The starting design was a helical minibinder of 81 residues that laid its first and third helices against a Fido domain-containing protein from Enterobacterales. Every structure and every effect on binding described here was computed, not measured.

The target sequence: MIFFLTVEQVIAIHDSQLETYGGLAGFRDIGLVEGMVARVENLHTYQNENDLYVLAASLLLSIARGHGFNDANKRTSVASAMVFLDMNGSSITPSEDFADFVVMAAQGFYDVHTVAETLKKLAD

The starting binder: DEEDEREKAFIKAAKRIVKKLAKKFEKLASKGGASEKAKEILEKYKELLKEIEEDEDEEKKLKKHLKKFLALLTEFFIILL

Modelled complex:
Amino acid sequence: MIFFLTVEQVIAIHDSQLETYGGLAGFRDIGLVEGMVARVENLHTYQNENDLYVLAASLLLSIARGHGFNDANKRTSVASAMVFLDMNGSSITPSEDFADFVVMAAQGFYDVHTVAETLKKLAD
Amino acid sequence: DEEDEREKAFIKAAKRIVKKLAKKFEKLASKGGASEKAKEILEKYKELLKEIEEDEDEEKKLKKHLKKFLALLTEFFIILL
């Protein structure tokens, strides 16, 4: 059984990032946030995706590129992926170049499989 | 039930991630030449984990401090970004 984050959990992560690091509060579009969360679970449920790292990468990219929040999308994307993996028994430790990797991934330089491979390399 | 297990897993995941990051920053801080910002981040992690250890009910402690655990998930971005 795979545990997926709820919309409320993603929002809680996001709000904590804004409180700590600043930025413009709120949603650009809450419907986009709801869609981001649902899309990842649908990959598993309807498309038979069982690879935790592909699911985590999909979550990361959905949040980072989806612009559902006004600010903190990249921080929220990374935090959400780390929590998702840990909830499902996989622990990753960010490398020194991981932040730069995430910035580039958010800009469209990497596909989901490249992000999944990177997350897997960071796993214990 | 399944929703209760998901919520427990979420809260425990936040704690486990913060503990792991604290260990990483402890290593960075011990290497000499560590930035003042890295040392500040380590102290934030240590302070939060200490509050949990002083409370006897781990689950209740984690729920009480959840917002702080979530806030610290990406502190490493300050140094790495």

The binder's first helix ran from the target's Phe3, across a nonpolar patch around Val83 and Met87, to Asp86 and a loop beyond it. Its third helix lay alongside, meeting the target around Gln17, Tyr21, Arg75 and Ala99. This design was our first template, the running best against which each mutant was compared.

We began in the third helix, with glutamate 75 to asparagine, and predicted binding improved. The glutamate had hydrogen-bonded to the target's Tyr21. The shorter, neutral asparagine still touched that ring but bonded to neighbouring Thr20 instead. A compact amide may have suited this spot better, although contacts also shifted elsewhere on both helices. This mutant became the template.

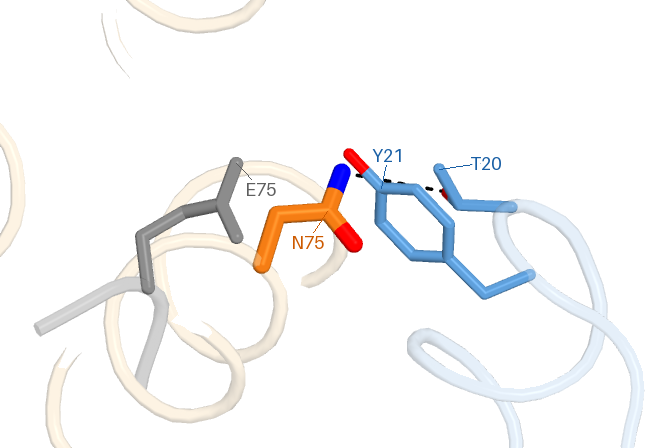
Glutamate 75 to asparagine, with the old side chain in gray, the new one in orange, and the target's Thr20 and Tyr21 in blue. Only one of the repeated predictions is pictured each time, with dashes for its possible hydrogen bonds; some don't hold up in repeat predictions, and the text doesn't count them.

Next came phenylalanine 10 to glutamine, and computed binding went down sharply. From the first helix, the ring had nestled among the target's Leu5, Gln9, Ile13, Val83 and Met87. The mutant could not be placed reliably, so its contacts were unknown, but a polar amide was probably a poor match for that largely greasy pocket.

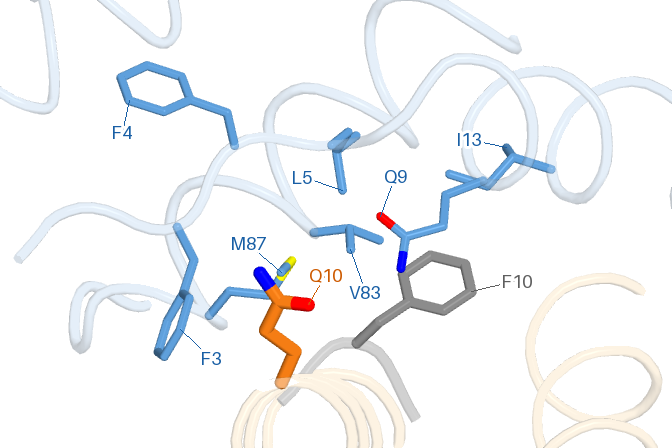
Phenylalanine 10 to glutamine, overlaid on the template's pose, among target residues including Leu5, Ile13, Val83 and Met87.

Changing arginine 16 to glutamine made the modelled interaction much weaker. This first-helix arginine had lain against the target's Asp86, forming a salt bridge and bonding to its backbone. Glutamine still offered Asp86 a hydrogen bond, which suggested that the missing ingredient was arginine's charge or reach.

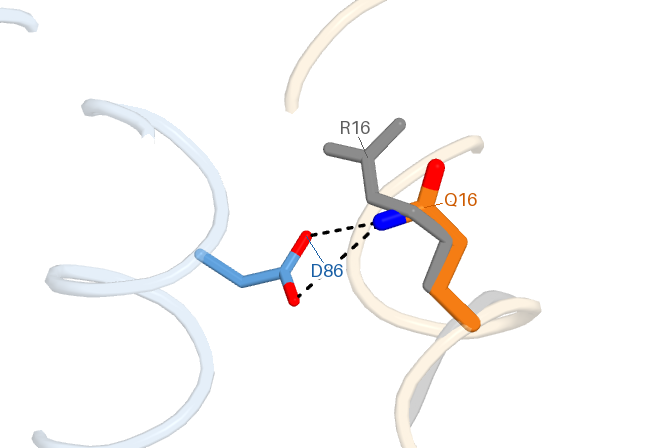
Arginine 16 to glutamine, beside the target's Asp86.

One mutant combined phenylalanine 10 to serine, lysine 20 to tyrosine and asparagine 75 to isoleucine. Predicted affinity decreased steeply, and no trustworthy arrangement of the complex emerged. The edits removed the ring from the nonpolar pocket, the charge that paired with the target's Asp124 and the amide that bonded to its Thr20. Any of these could have contributed.

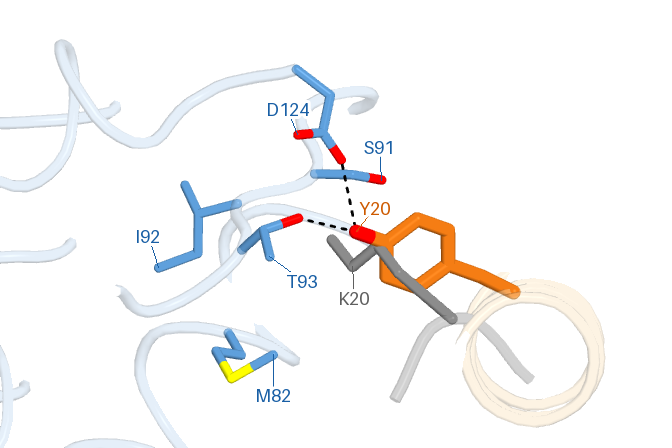
Lysine 20 to tyrosine, with the target's Met82, Ser91, Ile92, Thr93 and Asp124.

With phenylalanine 10 to asparagine, the modelled interface deteriorated badly. Once more the binder's placement was uncertain. Like glutamine and serine, asparagine was smaller and more polar than the ring, and presumably could not fill the space between the target's Leu5, Ile13 and Met87.

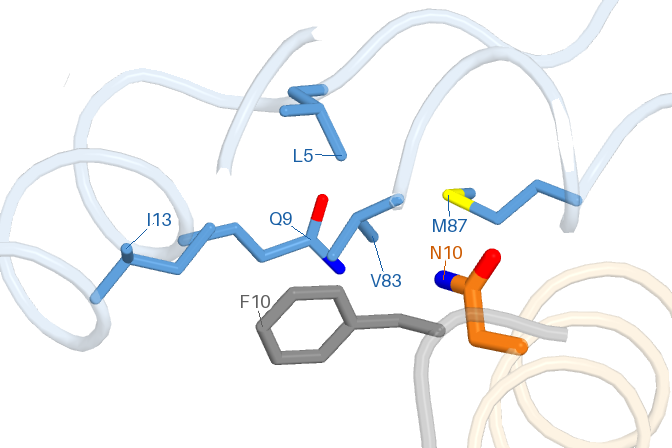
Phenylalanine 10 to asparagine, overlaid on the template's pose, with the target's Leu5, Gln9, Ile13, Val83 and Met87.

Arginine 6 to asparagine, lysine 24 to methionine and isoleucine 78 to histidine came together, and computed binding went up. In the first helix, Asn6 kept the arginine's contact with the target's Phe3, gave up Thr6, and added hydrogen bonds to Gln9 and the backbone of Phe4. The binder's Glu7 also gained a bond to that glutamine. Met24 only grazed the target, as the lysine had, and His78 inherited the contacts with the target's Tyr21 and Arg75. The new hydrogen bonds were a plausible explanation, but no edit was tested alone. All three entered the template.

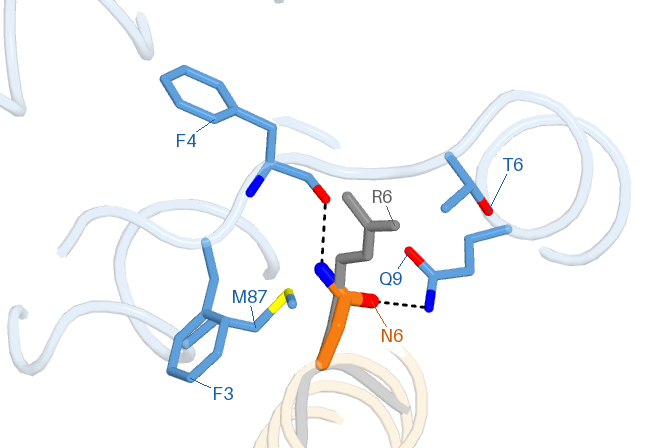
Arginine 6 to asparagine, near the target's Phe3, Phe4, Thr6, Gln9 and Met87.

The next mutant carried glutamate 5 to phenylalanine, phenylalanine 77 to histidine and leucine 80 to isoleucine, and predicted binding was reduced. In the third helix, Phe77 had rested on the target's Val78, Ala79 and Met82, whereas the more polar histidine merely brushed Ala99. Position 80 traded the target's Pro94 for Glu96, and position 5 stayed against its Phe3. The loss of nonpolar contact at 77 may have mattered, though its share could not be separated.

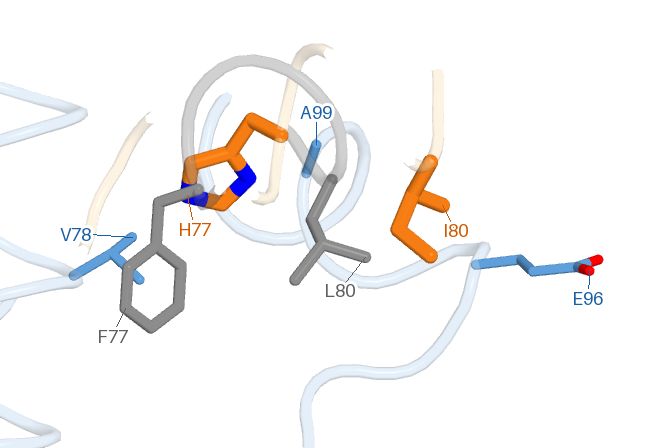
Phenylalanine 77 to histidine and leucine 80 to isoleucine, with the old binder overlaid on the new pose, beside the target's Val78, Glu96 and Ala99.

Isoleucine 17 to tryptophan made the modelled interaction far weaker. The isoleucine had fitted between the first helix and the target's Met82, Val83 and Asp86. Tryptophan left Val83, reached Ile92 and Pro94, and bonded to the backbone of Met82. Meanwhile, the binder's Thr74 and Asn75 lost their hydrogen bonds to the target's Ser16 and Thr20. The bulky ring seemed to gain its local contacts by unsettling the other helix.

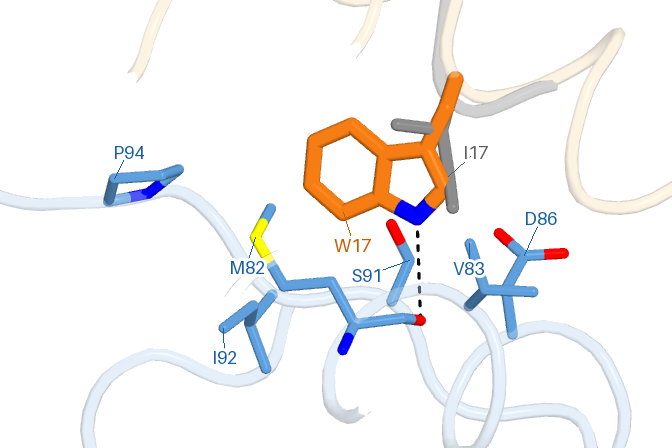
Isoleucine 17 to tryptophan, among target residues including Met82, Val83, Asp86, Ile92 and Pro94.

Histidine 78 to glycine left predicted binding essentially unchanged. The histidine had leaned on the target's Tyr21 and Arg75, which glycine hardly reached. That contact apparently contributed little, a reminder that a side chain can touch a target without holding on to it. The template kept His78.

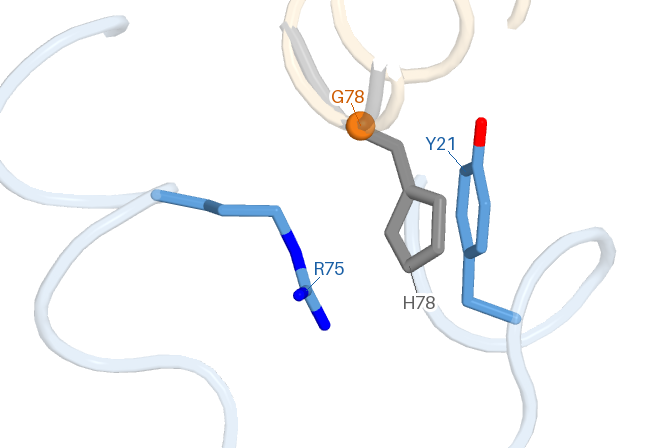
Histidine 78 to glycine, beside the target's Tyr21 and Arg75.

Then came alanine 13 to valine, alanine 71 to glutamate and histidine 78 to tyrosine, and computed binding dropped a long way. In the first helix, valine added the target's Val83 to alanine's contacts with Asp86 and Met87, but the binder's nearby Ala9 came away from the target's Phe3 and Met87. Glu71 met the target's Ser16 and sat close to the like charge of Glu19, while Tyr78 kept the histidine's partners. Crowding at 13 and repulsion at 71 were both possible causes.

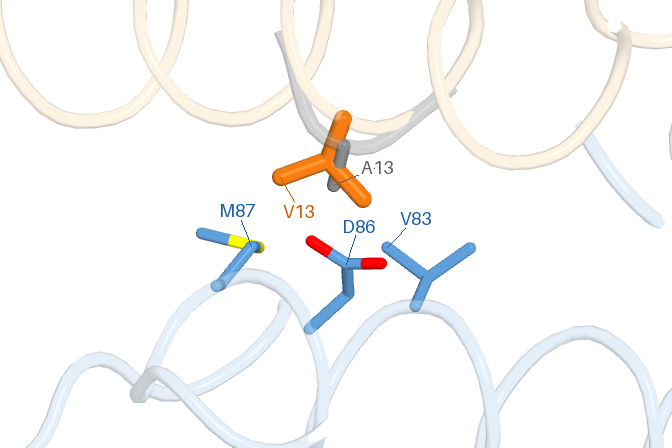
Alanine 13 to valine, with the target's Val83, Asp86 and Met87.

With phenylalanine 77 to methionine, predicted affinity increased. The ring had touched the target's Val78, Ala79 and Met82, and methionine retained only Met82, so the contacts did not explain the gain. Perhaps a flexible nonpolar chain settled more easily against this target helix. Met77 was carried into the template.

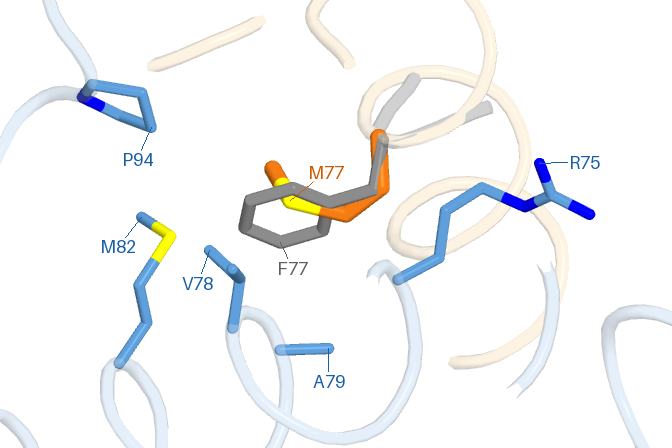
Phenylalanine 77 to methionine, with the target's Arg75, Val78, Ala79, Met82 and Pro94.

Alanine 9 to aspartate weakened the modelled interaction. This first-helix alanine had sat against the target's Phe3 and Met87, but aspartate lost the former and scarcely met the latter. The binder's Asn75 also slipped from the target's Thr20 to bond with Tyr21. A charge held so close to the backbone probably suited the nonpolar surface poorly.

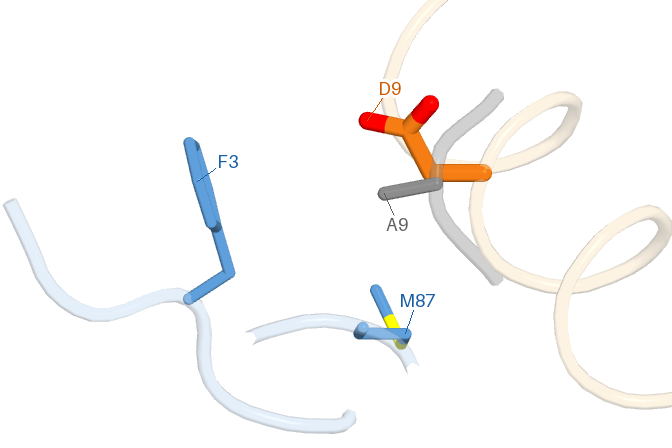
Alanine 9 to aspartate, beside the target's Phe3 and Met87.

Asparagine 6 to serine, lysine 20 to glutamate and leucine 81 to alanine were made together, and predicted binding was greatly reduced. Ser6 stayed on the target's Phe3 without the hydrogen bonds to Phe4 and Gln9. Lys20 had bonded to the target's loop from Ser91 to Thr93 and paired with Asp124, while Leu81, at the binder's tip, had covered the target's Arg75, Val78 and Ala99. Neither Glu20 nor Ala81 found a lasting partner. With so much removed at once, no single edit could be blamed.

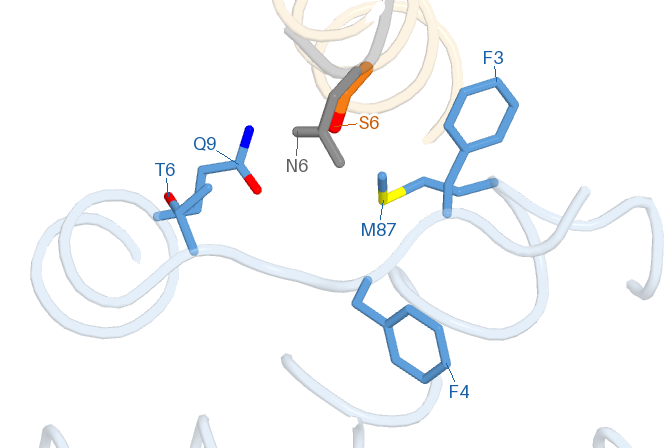
Asparagine 6 to serine, near the target's Phe3, Phe4, Thr6, Gln9 and Met87.

After alanine 9 to lysine, computed binding stayed about level. Unlike aspartate, lysine preserved the contacts with the target's Phe3 and Met87, possibly because its long hydrocarbon stem could lie on them while holding the charge clear. The template retained alanine.

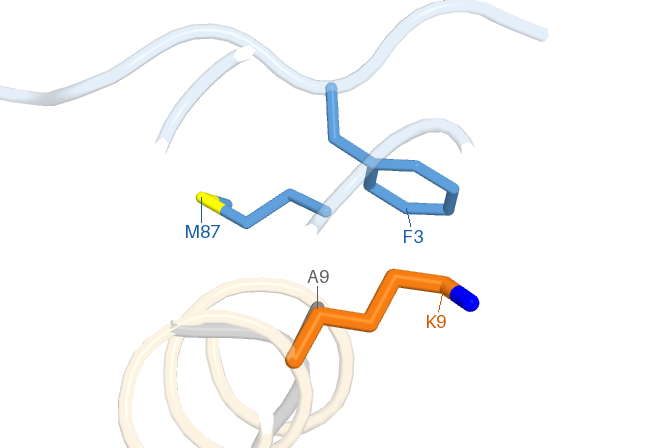
Alanine 9 to lysine, beside the target's Phe3 and Met87.

Leucine 81 to phenylalanine made little difference to predicted affinity. The ring kept the target's Arg75, Val78 and Ala99 and extended to Phe98 and Val102, but a backbone hydrogen bond to Lys74 disappeared. Either large nonpolar residue seemed adequate here, and leucine stayed.

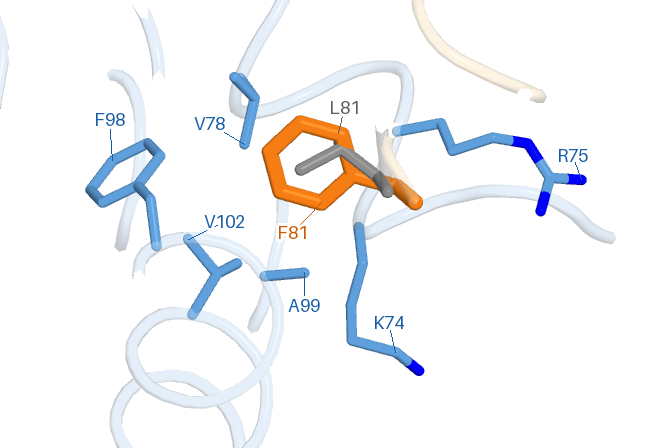
Leucine 81 to phenylalanine, among the target's Lys74, Arg75, Val78, Phe98, Ala99 and Val102.

Another mutant joined glutamate 5 to aspartate, alanine 71 to arginine and leucine 81 to aspartate, and the modelled interface deteriorated severely. Position 5 remained at the fringe. Arg71 formed a salt bridge with the target's Glu19, and Asp81 with its Arg75, but the leucine's nonpolar contacts were gone and hydrogen bonds along the third helix rearranged. The new charge pairs apparently could not make up for what was lost, though the edits' individual effects were unresolved.

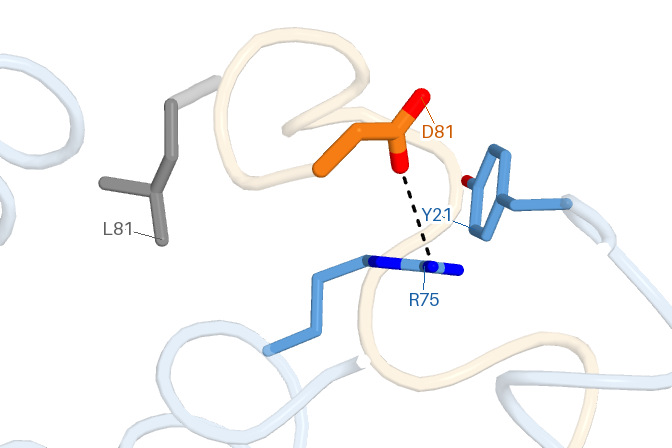
Leucine 81 to aspartate, with the old binder overlaid on the new pose, beside the target's Tyr21 and Arg75.

Alanine 71 to glutamate, now by itself, left the modelled interaction about as strong as before. Glutamate lay against the target's Ser16, which alanine had only skimmed, and it was not adopted. The template had changed in the meantime, but this suggested that the earlier drop involving Glu71 owed more to Val13, Tyr78 or the combination.

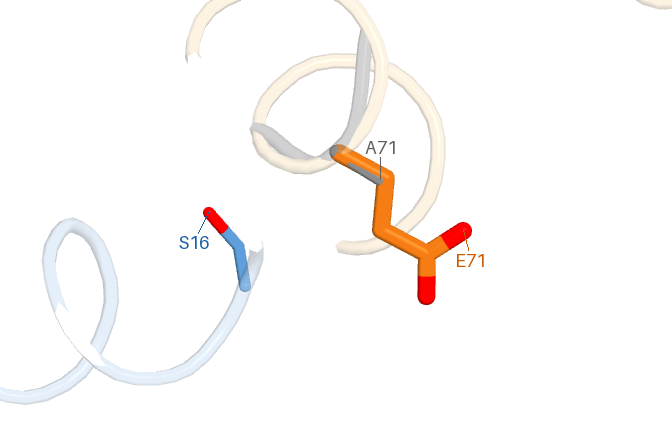
Alanine 71 to glutamate, beside the target's Ser16.

With glutamate 2 to threonine, predicted binding held steady. Both residues, at the start of the first helix, made only glancing contact with the target's Met1, so there was probably little to gain or lose. The template stayed as it was.

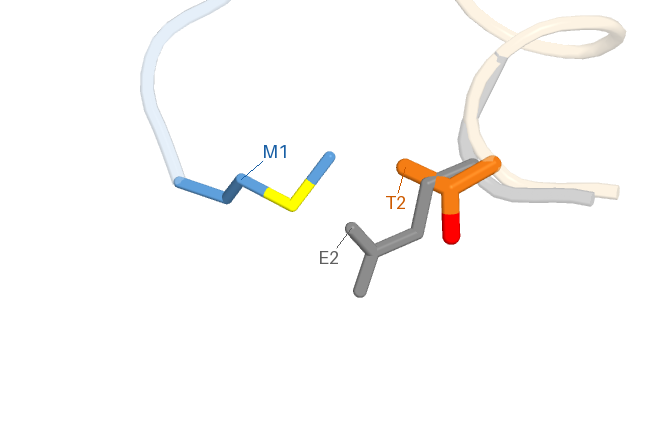
Glutamate 2 to threonine, beside the target's Met1.

The best design overall was therefore the template carrying Asn6, Met24, Asn75, Met77 and His78. Its predicted binding was far stronger than that of the starting design, and its interface was modelled with confidence.

Its sequence: DEEDENEKAFIKAAKRIVKKLAKMFEKLASKGGASEKAKEILEKYKELLKEIEEDEDEEKKLKKHLKKFLALLTNFMHILL

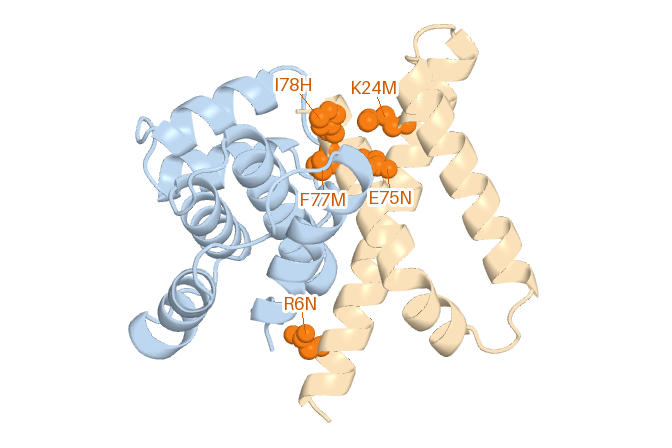
The whole final complex, with the target in pale blue, the binder in pale orange and the side chains that differ from the start as orange spheres.

So what did this target want from a binder? Along the first helix, the predictions favored a large nonpolar ring at position 10, facing the target's Leu5, Ile13, Val83 and Met87, and arginine at 16 against its Asp86. They preferred moderately sized isoleucine to tryptophan at 17, and accepted alanine or lysine at 9. Support for a hydrogen-bonding asparagine at 6, a small residue at 13 and a lysine at 20 reaching the target's Asp124 came only from combined edits, and was less certain.

Along the third helix, the predictions favored a short, neutral amide at 75 near the target's Thr20 and a flexible nonpolar methionine at 77, with leucine or phenylalanine just beyond at 81. Positions 2, 71 and 78 tolerated the single edits tried. The things to avoid, in these models, were polar residues at 10, loss of the charge at 16, great bulk at 17, aspartate at 9, and probably a small or acidic residue in place of the nonpolar side chain at 81.